Mutational analysis of a nanobody designed against an archaeal GINS protein

The target was an archaeal DNA replication complex GINS family protein, possibly a single domain of it, with the sequence: MGELTSEMTYERLRKVQADEREGSALSRLPEEFYSSVREMISERREKLNRNFSLADAKEFENVLKVLRDIFAMREQKMMLRAVAVASGARDGSALSPEEKTSFDKIVEVLEERKRELDELFEGRKGAAEKTDREENGAGMGAEKKGGPLSVKLLVPMPEYMGADGRKYGPFKPGEKAELPELEANLLVRRRAAEVVG

The starting nanobody, numbered sequentially rather than by an antibody scheme, was: QVQLVETGGGLVQPGGSLKLSCAASGSTSRIIAMGWYRQAPGKQRELVATMFGDVVIESEDSVKGRFTISRDNAKNTVYLQMNSLKPEDTAVYYCNALRFGYGIRDYWGQGTQVTVSS

Predicted structure:
């Protein structure tokens, strides 16, 4: 048994509240925080059901108010942390096991949103040509102007989605490929590829 | 989008050392290369060193064992250790990153000044 879970007290709860207010990052909760709080709530509710007391009812209400404040502050910090993690920050927050499940789902949603935005920006930015496109009716939809460029890769490259919406790679060093012109030229300028043929 | 922030520049005497750092933030999970370029007054921007995955690409001449590029993938950070600095190394040093998305795009930092003088 870890530290006594039935020992969650109002005083300890106020300490948690104060710690959470003090910093901008998630504070580390006491061991078994959620289970000890659940027990505290259950015990206080049961006491009121057996022997109602206005004083006990007010104390219970104060406990709930402090808990709501703690969880509200933690929720805001969890959201900010999830944005950071979805953007590549290391996983390593002061989350309880119970909070981790919800956190991971939030990160997954934000990662999907970020992929959608990346696709929007990369498609628009990668297709910054000012040429008018014509729908040829050949079943491919809009076709980009500027033919592919044949290059020899000098570095390993993972699979990626080109600006034309087609998949390319993965490639090994020495492998030849035809890539969209803008992407190929960028790789050449960065000495990751060389023009062939 | 990707934001690159360079640190570590400054004034140093000939023969001294500096370590530049570039941290990437934003859509960093798809960065495929990070590296350093520099631009001296009146000159074109030139490659110093870049890491494309585990492959290091360097300028052939100017760094002759004096500059070492390294990275911390967990922090999306690339470093340039510069030793035996010469007045000719005086330049603004820019971080560059290549990122996959739909297509491949490059991103540049604001640059950090390195001045080598007595």
């Amino acid at each position: 048994m870890g530290e006594l879970t039935s020992e969650m007290t109002y005083e300890r709860l106020r300490k948690v509240q104060a710690d959470e207010r003090e910093g901008s990052a998630l504070s580390r909760l006491p061991e078994e925080f959620y289970s000890s709080v659940r027990e505290m709530i259950s015990e206080r509710r049961e006491k009121l059901n057996r022997n109602f007391s206005l004083a006990d009812a007010k104390e219970f209400e104060n406990v709930l108010k402090v808990l709501r404040d703690i969880f509200a502050m933690r929720e805001q910090k969890m959201m900010l942390r999830a944005v950071a993690v979805a953007s590549g920050a290391r996983d390593g927050s002061a989350l309880s096991p119970e909070e981790k499940t919800s956190f991971d789902k939030i990160v997954e949603v934000l990662e999907e949103r970020k992929r959608e935005l990346d696709e929007l920006f990369e498609g628009r930015k990668g297709a910054a040509e000012k040429t008018d496109r014509e729908e040829n009716g050949a079943g491919m939809g809009a076709e980009k102007k500027g033919g592919p460029l044949s290059v020899k890769l000098l570095v390993p490259m993972p699979e990626y989605m080109g600006a034309d919406g087609r998949k390319y790679g993965p490639f090994k060093p020495g492998e030849k490929a035809e890539l969209p012109e803008l992407e190929a030229n960028l790789l050449v300028r960065r000495r990751a590829a060389e023009v062939v043929g | 989008q990707v934001q690159l922030v360079e640190t570590g520049g400054g004034l140093v005497q000939p023969g001294g050392s500096l370590k530049l750092s570039c941290a990437a933030s934003g859509s960093t999970s798809r960065i495929i290369a990070m590296g350093w370029y520099r631009q001296a007054p009146g000159k074109q921007r030139e490659l110093v060193a870049t890491m494309f995955g585990d492959v290091v690409i360097e300028s052939e001449d100017s760094v002759k064992g004096r500059f070492t590029i390294s990275r911390d993938n967990a922090k999306n950070t690339v470093y340039l250790q510069m030793n035996s600095l010469k007045p000719e190394d005086t330049a603004v040093y820019y971080c560059n990153a290549l990122r996959f998305g739909y297509g491949i795009r490059d991103y540049w930092g604001q640059g950090t000044q390195v001045t080598v003088s007595s």

All structures and binding effects described here were inferred by computation, not observed.

The first design carried S29→F/V55→T/I104→L and showed a predicted gain in affinity over the starting sequence. In CDR1, S29 had made no stable contact, whereas phenylalanine reached target helix residues D104, V107 and E108. In CDR2, T55 kept target V155 but lost P156, and in CDR3, L104 kept target Y160, E183 and L187 but lost L186. The added aromatic surface may have helped, although no mutation was tested alone. This design became the parent sequence.

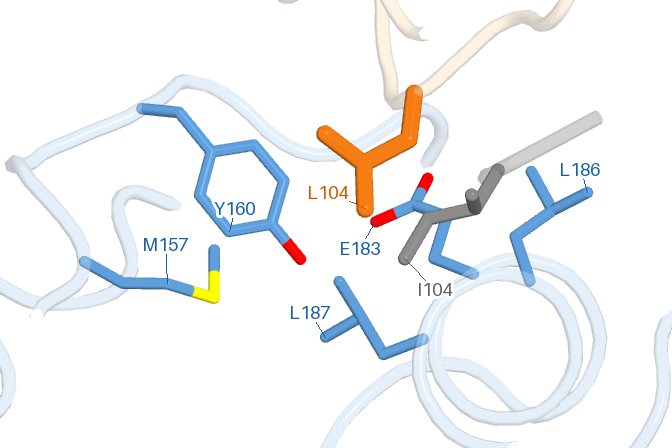
I104→L beside target Y160, E183, L186 and L187, with the old side chain gray, the new one orange and the target blue. In every panel, a dashed line is a polar contact in that particular model; the description keeps to bonds found in a majority of the models.

Binding with S27→G/G101→D/L104→V was predicted to worsen sharply. Glycine removed the hydrogen bonds from CDR1 residue S27 to target E111 and the V85 backbone, and the shorter V104 touched target L186 but no longer Y160 or L187. D101 brought negative charge into CDR3 near an acidic target helix, which may have added to the cost. The binder shifted, and its R99 lost a salt bridge to target E111.

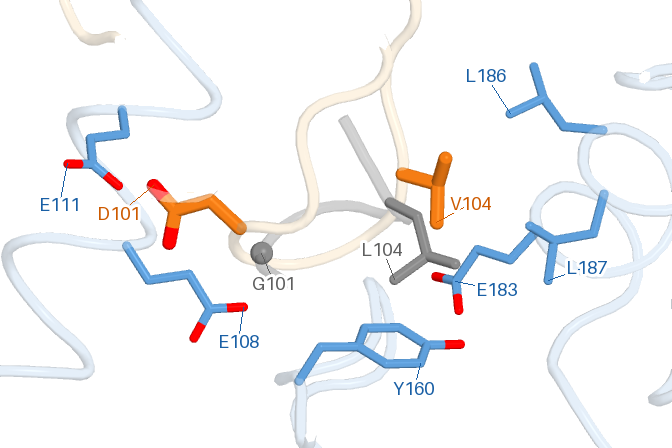
L104→V and G101→D with target E108, E111, Y160 and L187.

The F29→P/R30→Y/Y102→R variant was expected to engage the target more weakly than the parent sequence. P29 gave up the phenylalanine's helix contacts, and Y30 could not replace the salt bridge from R30 to target E108. In CDR3, R102 formed a salt bridge with target E112, but this apparently did not offset the CDR1 losses and the broken pairing of binder R99 with target E111.

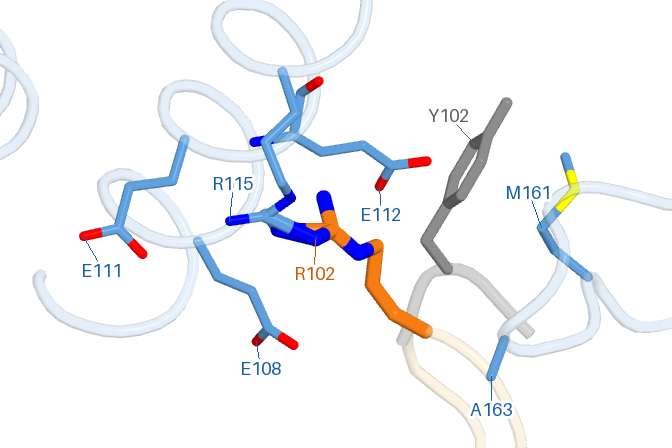
Y102→R near target E112, R115 and M161.

For F52→L/E58→R/G103→L, the computed verdict was a large loss. No reliable bound structure emerged, so the new contacts were unknown. In the parent sequence, CDR2 residue F52 lay against a hydrophobic patch of target V155, M157, L187 and A192, G103 shared a backbone hydrogen bond with target M161, and E58 grazed target R191. A smaller anchor, a crowded backbone pairing or charge repulsion could each have contributed.

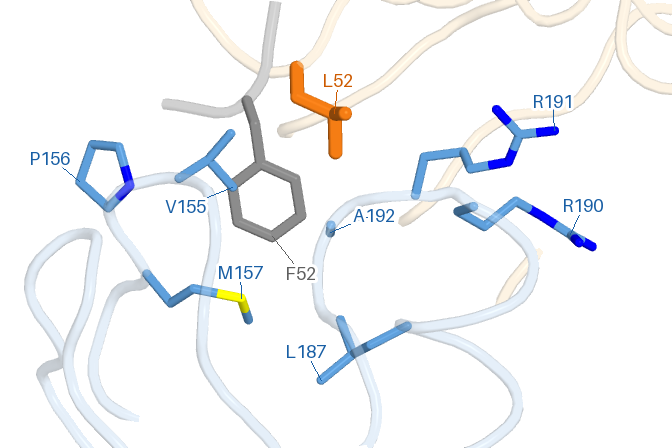
Position 52, the site of F52→L, with target V155, M157, L187 and A192.

E58→I/Y102→N/R105→H left the nanobody a stronger predicted binder. I58 made no stable contact, N102 only brushed the target as tyrosine had, and H105 lay lightly against target R115 and L186. Binder F29 also lost target E108. These contacts did not explain the gain, but all three mutations were carried into the new parent sequence.

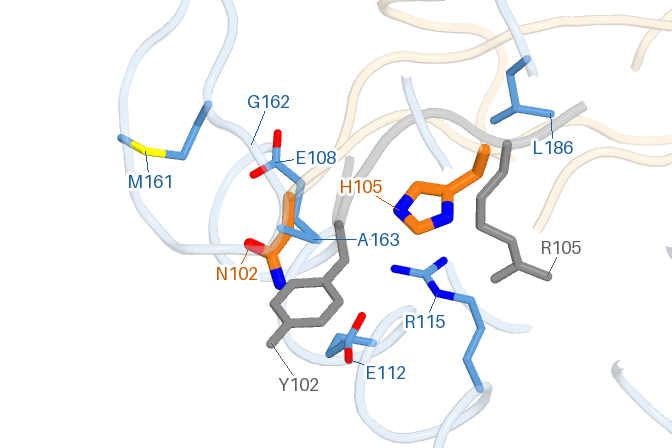
Y102→N and R105→H near target E112, R115, M161 and L186.

With R30→G/V56→P/G101→N, modelled affinity fell far below that of the parent sequence. G30 abolished the salt bridge to target E108, and new packing of N101 against that glutamate evidently did not compensate. Position 56 had no stable contact before or after, although proline may have strained the CDR2 backbone.

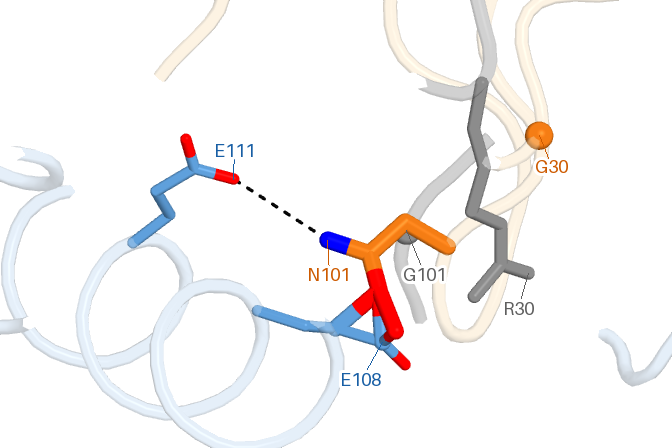
G101→N and R30→G beside target E108 and E111.

Compared with the parent sequence, the binder carrying F100→A/N102→Y showed a predicted gain in affinity. Alanine gave up the packing of F100 on target P158 and Y160, but the restored tyrosine now rested against target E112 and M161, and binder I32 reached target M157. Since Y102 had earlier made only glancing contacts, removing the bulky F100 may have let the loops settle closer. Both mutations entered the parent sequence.

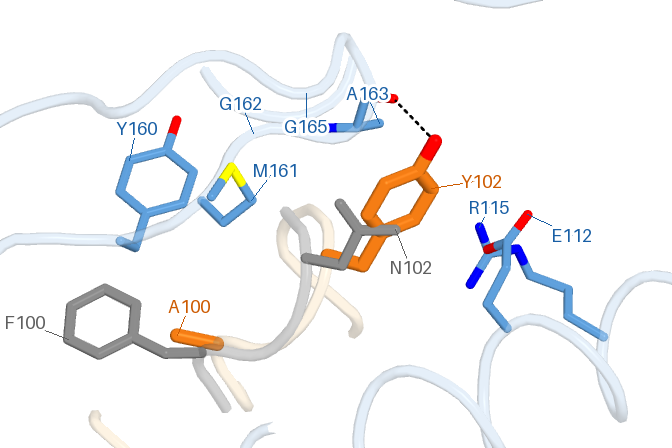
N102→Y and F100→A with target E112, Y160 and M161.

Binding with S59→R/L104→I was computed to worsen greatly. The backbone of CDR2 residue S59 had hydrogen-bonded to target R191, whereas arginine placed a second positive charge beside it, probably causing repulsion. I104 exchanged target M157 for L186, and binder D106 lost its salt bridge to target R189. Isoleucine had been accommodated in the starting sequence, making R59 the likelier, though unproven, main cause.

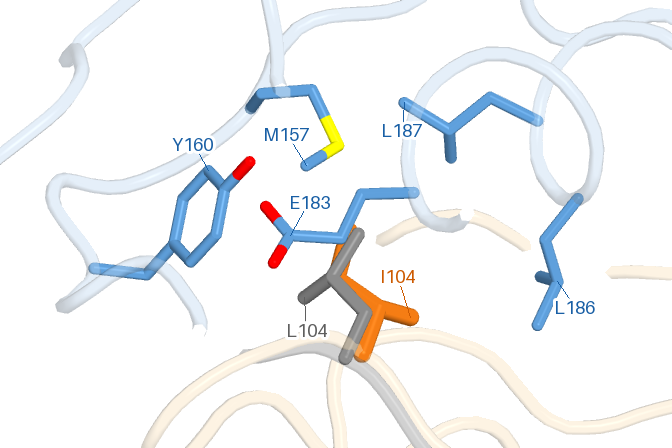
L104→I among target M157, Y160, E183, L186 and L187.

Engagement of the target was predicted to fade in the R30→G/T55→V variant. V55 regained target P156, but G30 lost both the salt bridge to target E108 and a hydrogen bond to the E159 backbone. The binder moved, separating its S27 and R99 from target E111 and its F29 from target D104. This suggested that R30 helped hold CDR1 against the acidic helix.

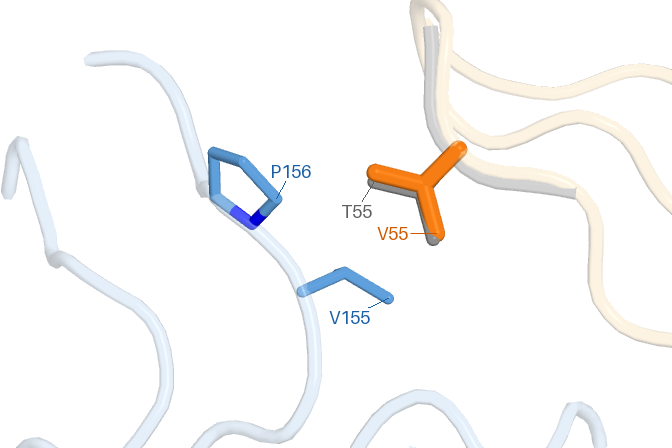
T55→V beside target V155 and P156, with the old binder overlaid on the new pose.

The calculations on R30→Y/F52→L indicated a loss of affinity. L52 retained only target M157 of the four residues that phenylalanine had covered. In a shifted pose, Y30 kept the hydrogen bond to target E159 but traded E108 for target residues R21 to S24, while F29 moved to target R21, M73 and K77. These contacts apparently could not replace the hydrophobic anchor and the lost bonds to target E108 and E111.

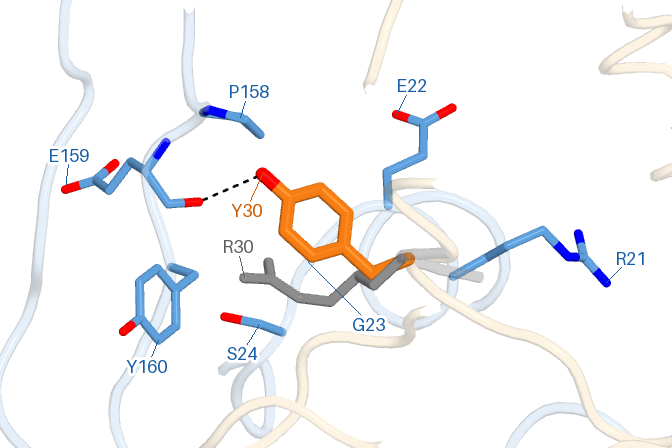
R30→Y with target R21 to S24 and E159, with the old binder overlaid on the new pose.

F29→V/R30→Y/R99→S made the nanobody a far weaker binder in the model. CDR1 moved to a different surface, where V29 met target F60 and Y30 met the target's F52, L54, A57 and E61. In CDR3, S99 lost the salt bridge to target E111 and found no partner. Removing both arginines probably left little to attract the binder to the acidic helix.

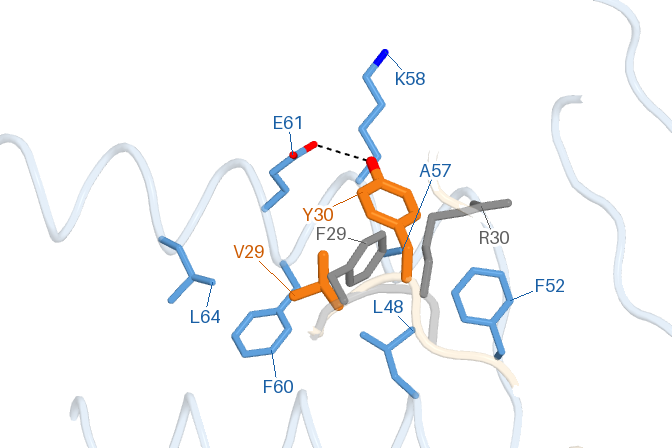
R30→Y and F29→V near target F52, A57, F60 and E61, with the old binder overlaid on the new pose.

For G103→S/L104→P, predicted affinity decreased steeply relative to the parent sequence. S103 preserved the backbone hydrogen bond with target M161, but P104 lost target M157 and L187, keeping only Y160 and E183. Proline probably filled this largely hydrophobic site poorly, and both mutations may have restricted the CDR3 backbone.

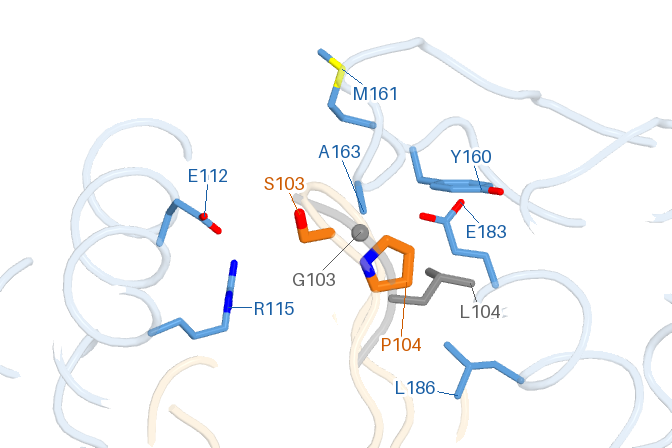
L104→P and G103→S with target Y160, M161 and E183.

The binder carrying I57→L/G101→K showed lower computed affinity than the parent sequence. In CDR2, L57 kept target V155 and A192 but lost R191, and framework residue L47 lost target R190 and R191. K101 gained a salt bridge to target E111, so charge complementarity there seemed insufficient to offset the looser packing around the target's arginines.

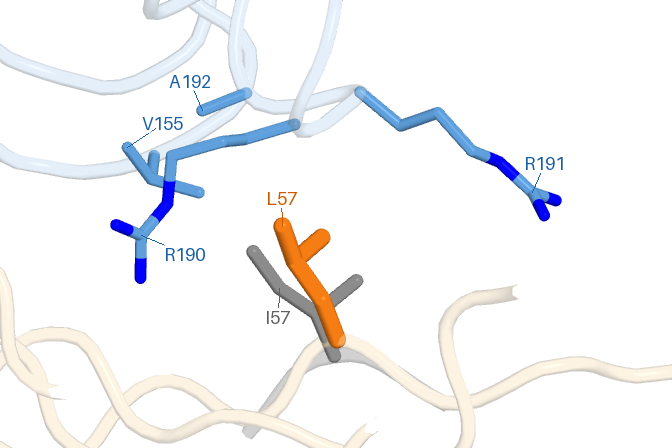
I57→L beside target V155, R191 and A192, with the old binder overlaid on the new pose.

Binding with S27→T/Y102→F was predicted to hold roughly steady. T27 lost the hydrogen bond to target E111 and only grazed V85, while F102 kept target M161 and exchanged E112 for A163. Neither the S27 bond nor the tyrosine hydroxyl appeared essential, unless opposing effects cancelled. The parent sequence was retained.

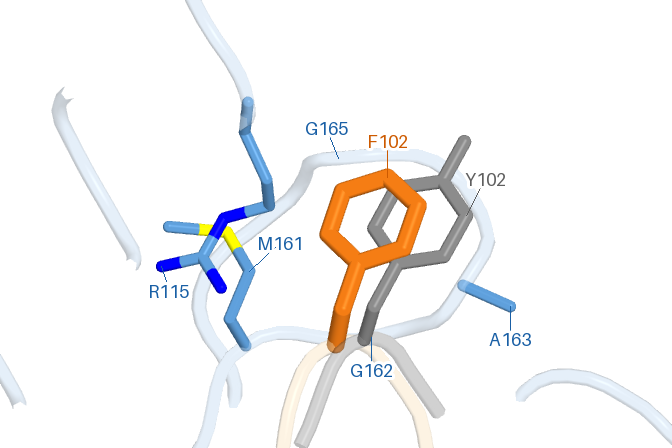
Y102→F near target M161 and A163, with the old binder overlaid on the new pose.

The R30→I/A33→E/Y102→W variant was expected to engage the target less strongly. In CDR1, E33 formed a salt bridge with target R190, which alanine had hardly reached, but I30 lost the bonds to target E108 and E159. W102 kept target M161 without E112. The binder shifted and its R99 left target E111, again suggesting that a new ion pair could not substitute for those on the acidic helix.

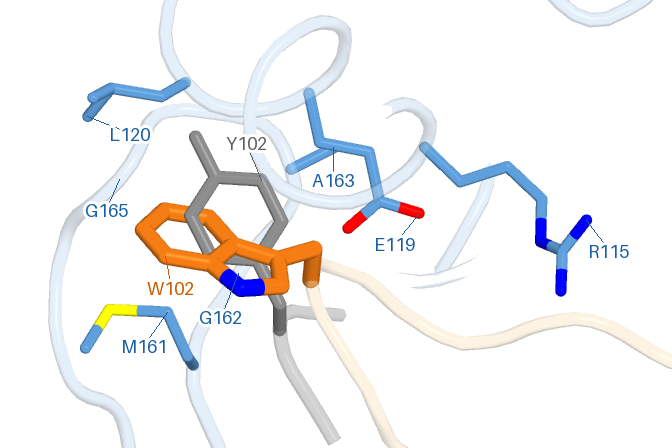
Y102→W near target R115, M161 and A163.

The best design overall was the seventh, which differed from the start by S29→F/V55→T/E58→I/F100→A/I104→L/R105→H. It had a confidently modelled interface and far better predicted binding than the starting nanobody. Its sequence was: QVQLVETGGGLVQPGGSLKLSCAASGSTFRIIAMGWYRQAPGKQRELVATMFGDTVIISEDSVKGRFTISRDNAKNTVYLQMNSLKPEDTAVYYCNALRAGYGLHDYWGQGTQVTVSS

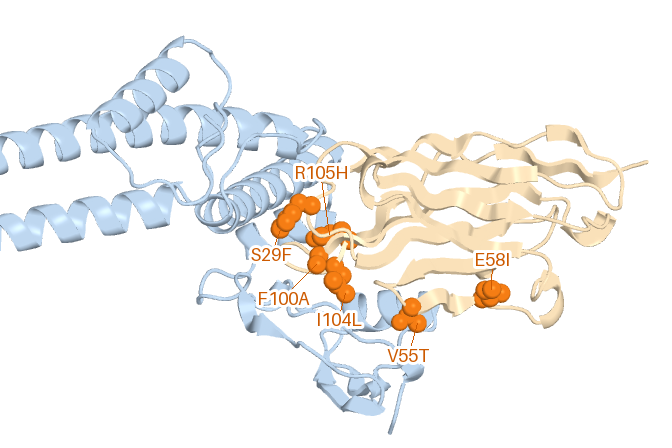
The final complex, with the target pale blue, the binder pale orange and side chains differing from the start as orange spheres.

Taken together, the predictions favored a binder that joined a hydrophobic patch to two oppositely charged flanks, although mutations were always tested in groups. At the patch formed by target V155, M157, Y160, L187 and A192, they favored an aromatic side chain at binder position 52, isoleucine at 57 and leucine at 104. Along the target strand, binder G103 paired with the backbone of M161, and tyrosine or phenylalanine at 102 covered its side chain, with a small residue suiting position 100.

On the acidic helix, the predictions favored arginines at binder positions 30 and 99, facing target E108 and E111, alongside F29. On the basic flank, target R189 to R191 were met by the binder's acidic D106, polar N96, S59 backbone and hydrophobic L47 and L98, contacts that were mostly not tested directly. The changes to avoid were those found only in designs with weaker predicted binding: replacing R30, shrinking F52, exchanging L104 for valine or proline, adding side chains at G101 or G103, and placing positive charge near target R191.